Q: How does a nanobody grip a site made largely of β-strands, where exposed backbone needs hydrogen-bond partners and hydrophobic side chains lie among charged ones? The target is a carboxypeptidase regulatory-like domain-containing protein from Pseudomonadota.

Target sequence: MPQIILMQPGQPVADFGVIGTKITVAGAMVDAADHQSDSGQIVEIRHNGATAQVGGDGAYLAIIEIPPAQYSDAVYGGEGEPDTPAQRLPLDPNTLVITLWPTA

Starting nanobody: ELQLVESGGGLVQAGGSLTVSCAASGDTSRIRYMGWSRQAPGKERELVAEIFSNGIIIYADTVKGRFTISRDNAKNTLYLQMNSLKPEDTAMYYCAAVKRSDVPVLTVHWGQGTQVTVSG

The predicted pose of the binder on its target:
């Protein structure tokens, strides 16, 4: 479960849902795993005109902080190239942070 | 207990510059991130700028290119440098901070605000 930050506790926020690394805010869906990079990322979900969208210039609904990608250690059995090279680990949903802005 | 104190607000002419700051005290070892919001009379509080734990910074579109957020982690102090100020920047400017916790839902700690007034 991602960690949730309420910018204004007690105020209404957009409808949101989380399944694994997939986050839905006001109908806009983002898979955080698709956005993860080696330096970390943030994803903004904003109300642009009639719809919620990733990015844009409208009012903030949510901000998703995505940590940098993590890698396994390489495994060596002998000289030369590793038997198992370092591999990108799956994004752990518990490392996500979602900030929710009030809708009113 | 975490306390946030904003300072540096005041009256400035349009086109001028001003720096507001937010000093965090008390249990500062638990601060996750900090940011600035503002509220003009009769309007809702809006995001101005935020610096995330991974070093990424966001700005509201209305302040991009004019405002610069920075943080001095050694002093636990957040700054907002405001250049090319406009009358529409007039607002109470609030510091926000989030403490680290293992709970699934965190709440934002707000300062009391510092008034910035831009006369045109």
């Amino acid at each position: 479960m991602p960690q949730i930050i309420l910018m204004q506790p007690g105020q209404p926020v957009a409808d949101f849902g989380v399944i694994g690394t997939k986050i839905t805010v006001a109908g806009a869906m983002v898979d955080a795993a698709d956005h993860q990079s080696d330096s970390g990322q943030i994803v903004e979900i904003r109300h642009n005109g009639a719809t919620a969208q990733v990015g844009g210039d409208g009012a903030y609904l949510a901000i998703i902080e995505i940590p940098p990608a993590q890698y396994s250690d390489a495994v060596y059995g002998g000289e030369g190239e590793p038997d198992t090279p370092a591999q990108r680990l799956p994004l752990d949903p518990n490392t996500l942070v979602i900030t929710l802005w009030p809708t009113a | 207990e975490l306390q946030l104190v904003e300072s540096g607000g005041g009256l400035v002419q349009a086109g001028g510059s001003l720096t507001v700051s937010c000093a965090a005290s008390g249990d500062t070892s638990r601060i996750r991130y900090m940011g600035w919001s503002r509220q003009a009379p009769g309007k809702e509080r809006e995001l101005v700028a935020e610096i995330f734990s991974n070093g990424i910074i966001i700005y509201a579109d209305t302040v991009k290119g004019r405002f610069t957020i920075s943080r001095d982690n050694a002093k636990n102090t957040l700054y907002l440098q405001m250049n090319s100020l406009k009358p529409e920047d007039t607002a109470m400017y609030y510091c926000a901070a989030v403490k680290r916790s293992d709970v699934p839902v965190l709440t934002v700690h707000w300062g009391q605000g510092t008034q910035v007034t831009v006369s045109g």

A: It combines backbone pairing with side-chain packing. The binder's CDR3 runs along target Q3 to M7, CDR2 covers target I42, I63 and E65, and the framework meets target R46, Y60 and W101. Numbering is sequential along each chain, with no antibody scheme. Every structure and outcome here is computed, and none is measured.

Q: What does Y33I do in the binder's CDR1?

A: Predicted affinity is lower. The tyrosine rests against target I5 and hydrogen-bonds to target T99, whereas the mutant cannot be placed reliably. Isoleucine has no hydroxyl, and its branch near the backbone may fit poorly here.

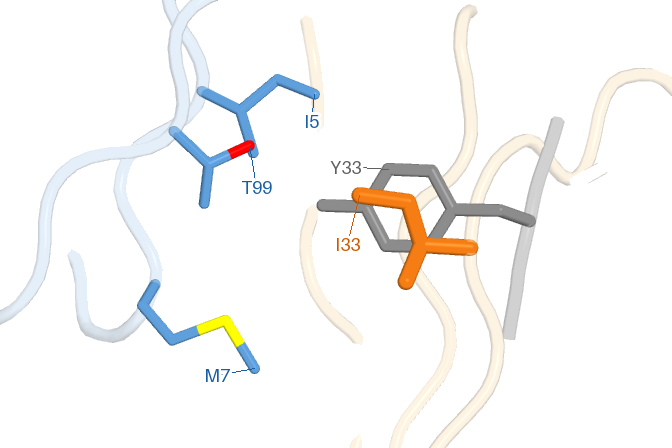
Y33I near target I5, M7 and T99, with the old side chain gray, the new one orange and target residues blue. Throughout, dashed lines are the polar contacts of just the one model drawn; the text goes by what most predictions agree on, which may be fewer bonds.

Q: And P104M, in CDR3?

A: This mutant also has lower predicted affinity. P104 makes a backbone hydrogen bond with target I4, and with methionine the binding arrangement is uncertain. The proline ring probably holds the loop in shape for that pairing.

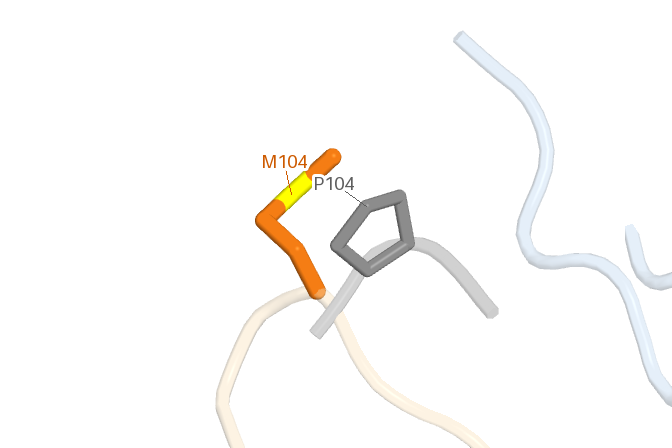
P104M, laid onto the starting design's pose.

Q: What about F52A, in CDR2?

A: Predicted affinity comes out lower. The phenylalanine covers target I42, I63 and E65, a surface that alanine's methyl is presumably too small to span. No dependable pose emerges.

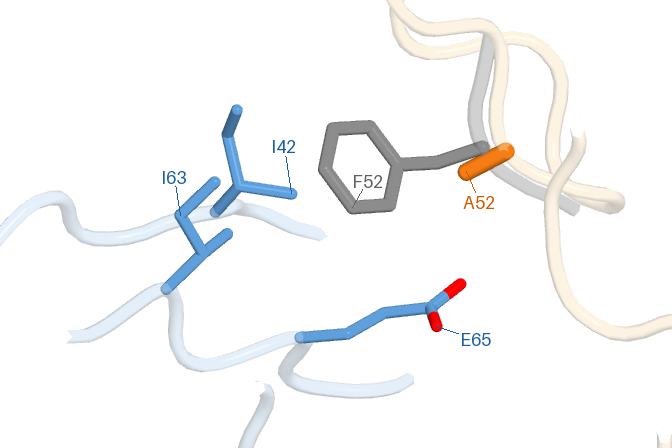
F52A overlaid on the starting pose, with target I42, I63 and E65.

Q: How does V105N fare in CDR3?

A: Its predicted affinity is lower than the start's. Valine lies against target I4 and L6, while the mutant has no convincing placement. A polar amide is likely a poor partner for those hydrocarbon side chains.

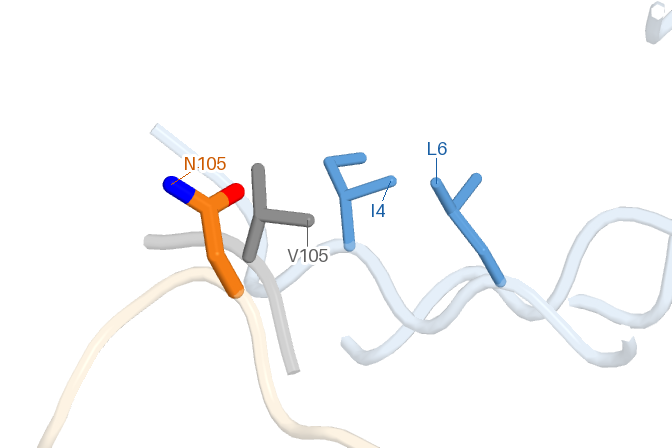
V105N beside target I4 and L6.

Q: And V105M at the same position?

A: Again predicted affinity is lower, and the pose is too uncertain to show whether valine's contacts survive. Since methionine is hydrophobic too, the two mutants suggest that valine's compact shape or its preference for extended backbone matters.

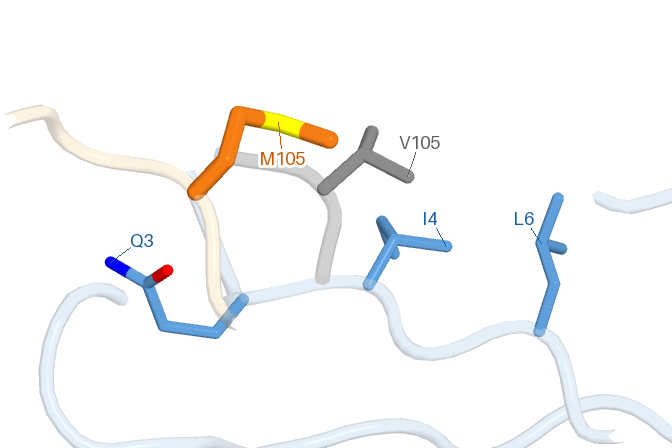
V105M with target Q3, I4 and L6.

Q: What happens with R32L, in CDR1?

A: It gives lower predicted affinity, so the start remains the working design. The arginine only grazes target Q3, E65 and V97, and the mutant's position is unresolved. Such faint contacts explain little, though losing a positive charge near target E65 may contribute.

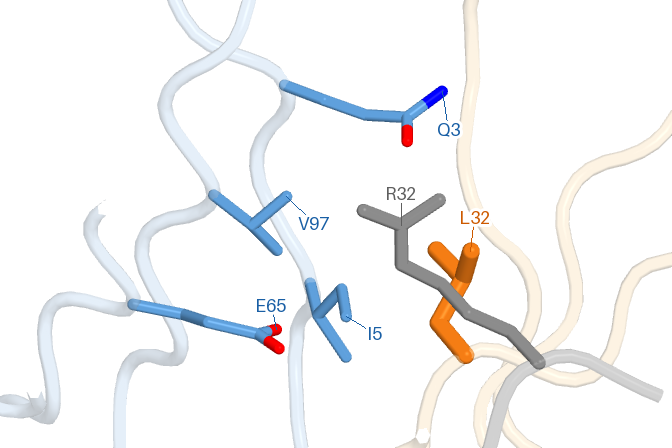
R32L superimposed on the starting pose, near target Q3, I5, E65 and V97.

Q: What does T107P do in CDR3?

A: Predicted affinity is much higher, and this mutant becomes the working design. Threonine touches target P9, but proline has no steady partner. Binder S53 loses its hydrogen bond to target E65, binder W110 its bond to the target M7 backbone, and binder I56 its contact with target Q41. Binder K64 also approaches the like-charged target R46. These changes do not explain the gain; proline may instead stiffen CDR3 in a shape suited to binding.

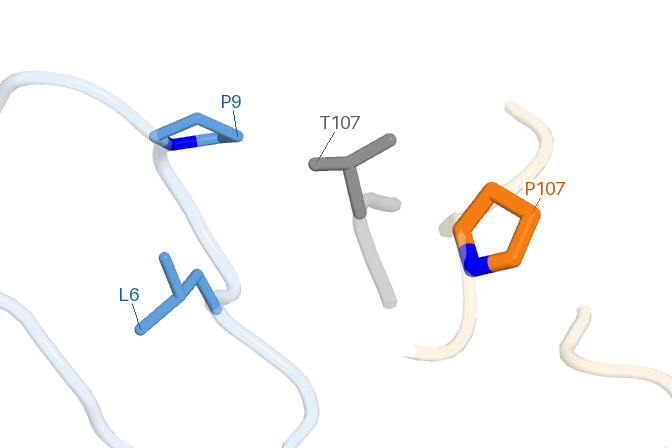
T107P near target L6 and P9.

Q: With that proline in place, what about L106F next door?

A: Predicted affinity is far lower. Leucine fits against target Q3 and I5 while its backbone pairs with target I4. The mutant lacks a trustworthy pose, perhaps because the bulky ring pushes the paired strands apart.

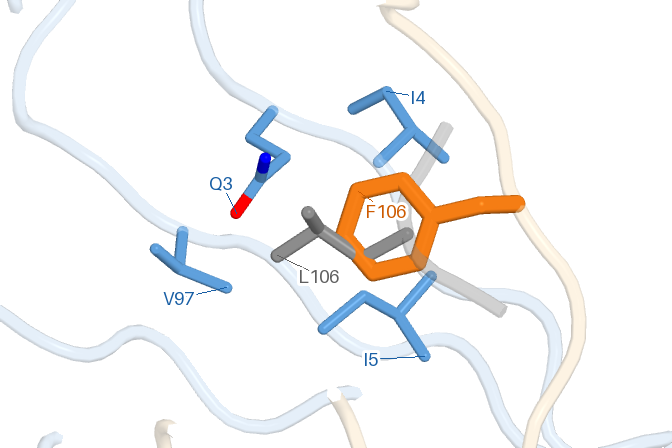
L106F with target Q3, I4, I5 and V97.

Q: How does I56S do in CDR2?

A: It brings much higher predicted affinity and joins T107P in the working design. Serine keeps isoleucine's contact with target I42. Meanwhile binder N54 gains contact with target G40, binder I58 reaches target W101, and binder K64 no longer sits close to target R46. A smaller, polar residue may let CDR2 settle more comfortably.

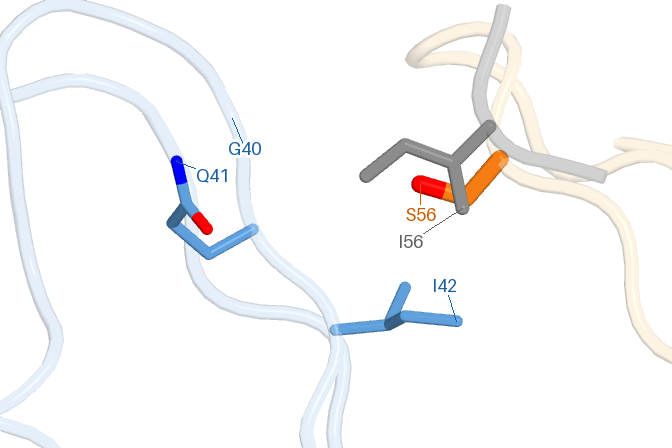
I56S beside target G40, Q41 and I42.

Q: Back in CDR1, what comes of Y33M?

A: Predicted affinity is higher, and the replacement is carried forward. Methionine stays against target I5, giving up tyrosine's contact with target E65 and its hydrogen bond to target T99, so that bond appears dispensable here. A flexible, unbranched chain may fit where isoleucine does not, although Y33I belongs to a different background.

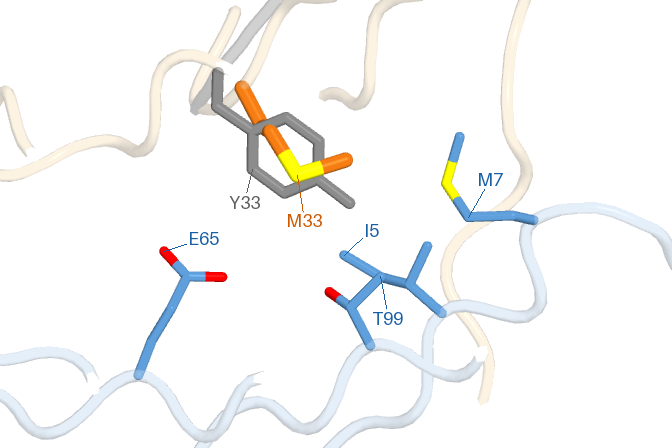
Y33M with target I5, M7, E65 and T99.

Q: The working design is now Y33M+I56S+T107P. What does F52D do to it?

A: Predicted affinity is much lower. The ring's packing against target I42, I63 and E65 gives way to an uncertain pose. Aspartate would put a negative charge beside two hydrophobic residues and a glutamate, probably costing both desolvation and repulsion.

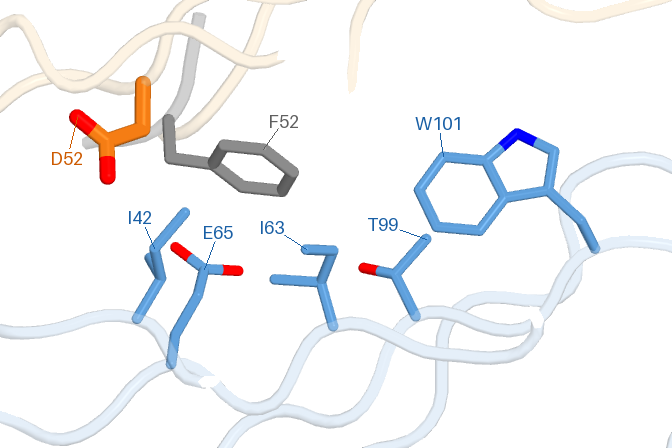
F52D laid onto the working design's pose, with target I42, I63, E65, T99 and W101.

Q: And F52T?

A: Here too, predicted affinity is far lower. Threonine only brushes target I42 and E65 and misses target I63. Binder S53 gains a backbone hydrogen bond to target E65, but binder R32, M33 and N54 lose interactions with target V97, I5 and G40, respectively. All three replacements of F52 suggest that its large ring anchors this region.

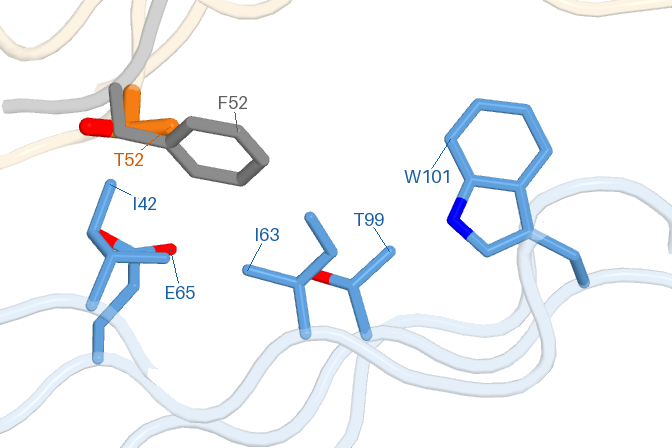
F52T among target I42, I63, E65, T99 and W101.

Q: What is the effect of I58P, further along CDR2?

A: The mutant's predicted affinity is much lower. Isoleucine meets target Y60, I63 and W101, and proline keeps only the first two. Binder M33 also leaves target I5, and the hydrogen bond from binder S53 to target E65, present again in the working design, disappears. Proline may both underfill the space and distort the strand.

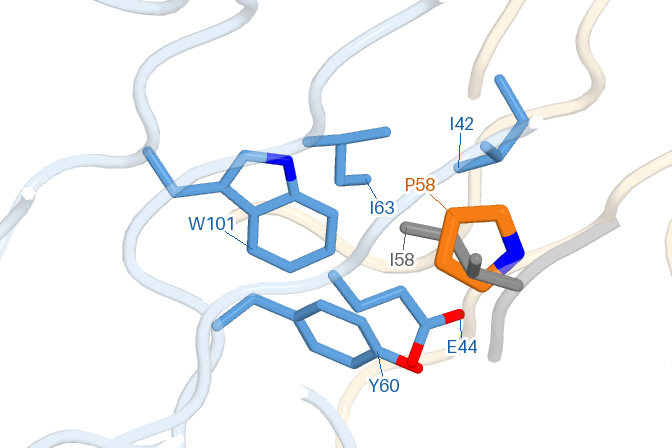
I58P near target Y60, I63 and W101.

Q: How about R32V, in CDR1?

A: Predicted affinity ends up far lower. In the working design, arginine forms a salt bridge with target E65 and leans on target V97, while valine merely skims target I5 and E65. Binder M33 and V108 lose target I5 and M7, and binder K64 nears target R46. New contacts from binder R100 to target Q3 and binder V105 to target L6 do not compensate. As with leucine, the missing charge and reach are plausible causes.

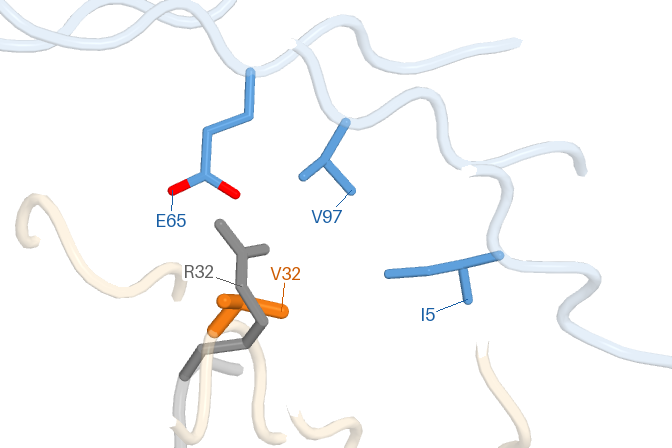
R32V with target I5, E65 and V97.

Q: What does I58L do in CDR2?

A: It leaves predicted affinity much lower. Like proline, leucine retains target Y60 and I63 but loses target W101. Binder Y59 gains a backbone hydrogen bond to target Y60, yet binder M33, S53 and N54 lose interactions with target I5, E65 and G40, respectively. Leucine and isoleucine are isomers, so the position of the branch seems to count.

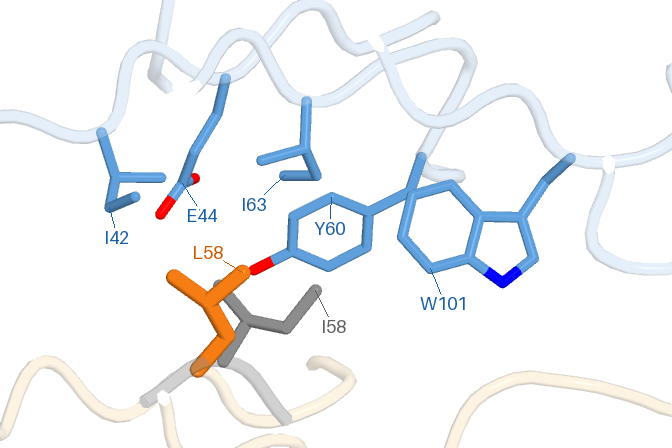
I58L beside target Y60, I63 and W101.

Q: And S53Q, in the same loop?

A: Predicted affinity is about the same, and the working design keeps serine. Its hydrogen bond to target E65 becomes a glancing contact with glutamine, which suggests that the bond adds little.

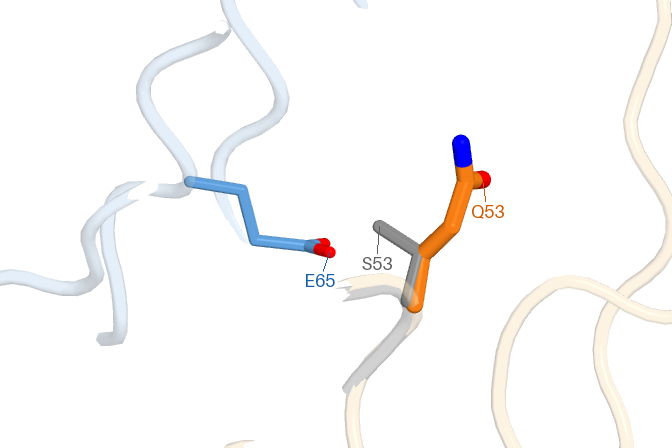
S53Q next to target E65.

Q: What about E50M, also in CDR2?

A: There is little change in predicted affinity, so glutamate stays. Both side chains lie against target W101, and methionine also reaches target M7. The added hydrophobic contact brings no clear benefit.

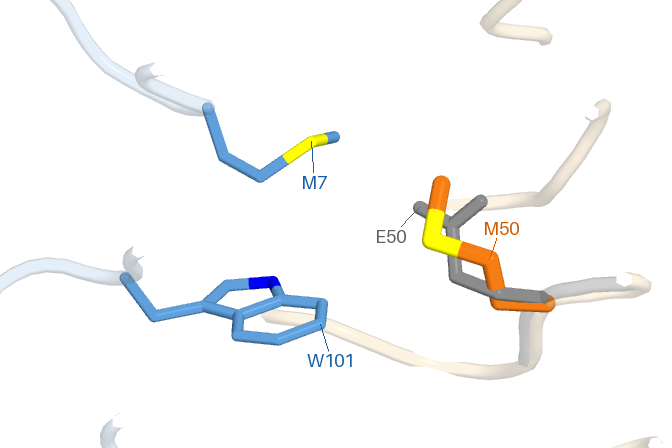
E50M with target M7 and W101.

Q: How does S53Y fare?

A: Predicted affinity is essentially unchanged, and the replacement is not kept. Tyrosine makes only marginal contact with target E65 in place of serine's hydrogen bond. Together with glutamine, it suggests that this position has room to spare.

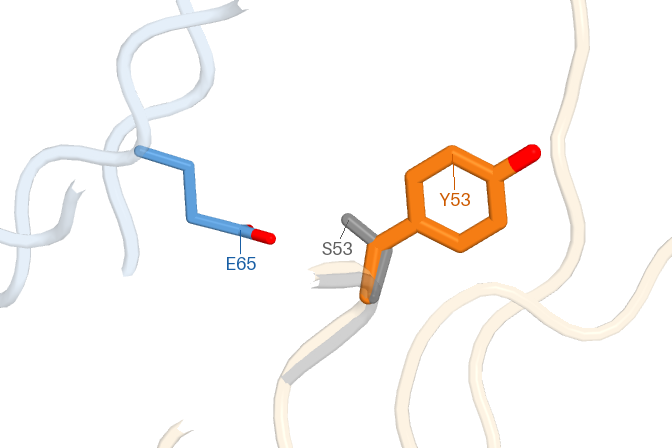
S53Y near target E65.

Q: Which design comes out best overall?

A: Y33M+I56S+T107P does, with much higher predicted affinity than the start and a confidently modelled interface.

Its sequence: ELQLVESGGGLVQAGGSLTVSCAASGDTSRIRMMGWSRQAPGKERELVAEIFSNGSIIYADTVKGRFTISRDNAKNTLYLQMNSLKPEDTAMYYCAAVKRSDVPVLPVHWGQGTQVTVSG

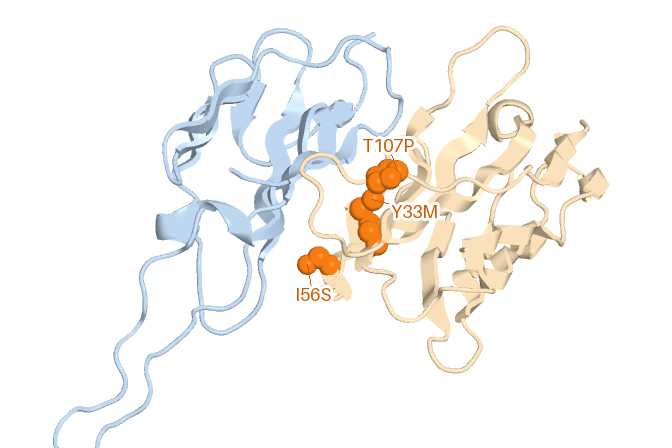
The whole complex, with the target pale blue, the binder pale orange and the side chains of Y33M+I56S+T107P as orange spheres.

Q: What does this target want from a binder?

A: The predictions favor a CDR3 that pairs with the backbone of target I4, with proline at binder positions 104 and 107, valine at 105 and leucine at 106. On the neighboring hydrophobic surface they favor closely matched shapes: binder F52 across target I42 and I63, binder I58 reaching target W101, and a flexible binder M33 against target I5. Around these, they favor a long, positive binder R32 for target E65 and a small serine at binder position 56. Binder positions 50 and 53 tolerate the replacements examined.

In the binder, the predictions argue against small or acidic residues at 52, phenylalanine at 106, aliphatic residues at 32, isoleucine at 33, proline at 58, methionine at 104 or 105, and asparagine at 105. Hydrophobic character alone appears insufficient, since even leucine in place of binder I58 gives much lower predicted affinity.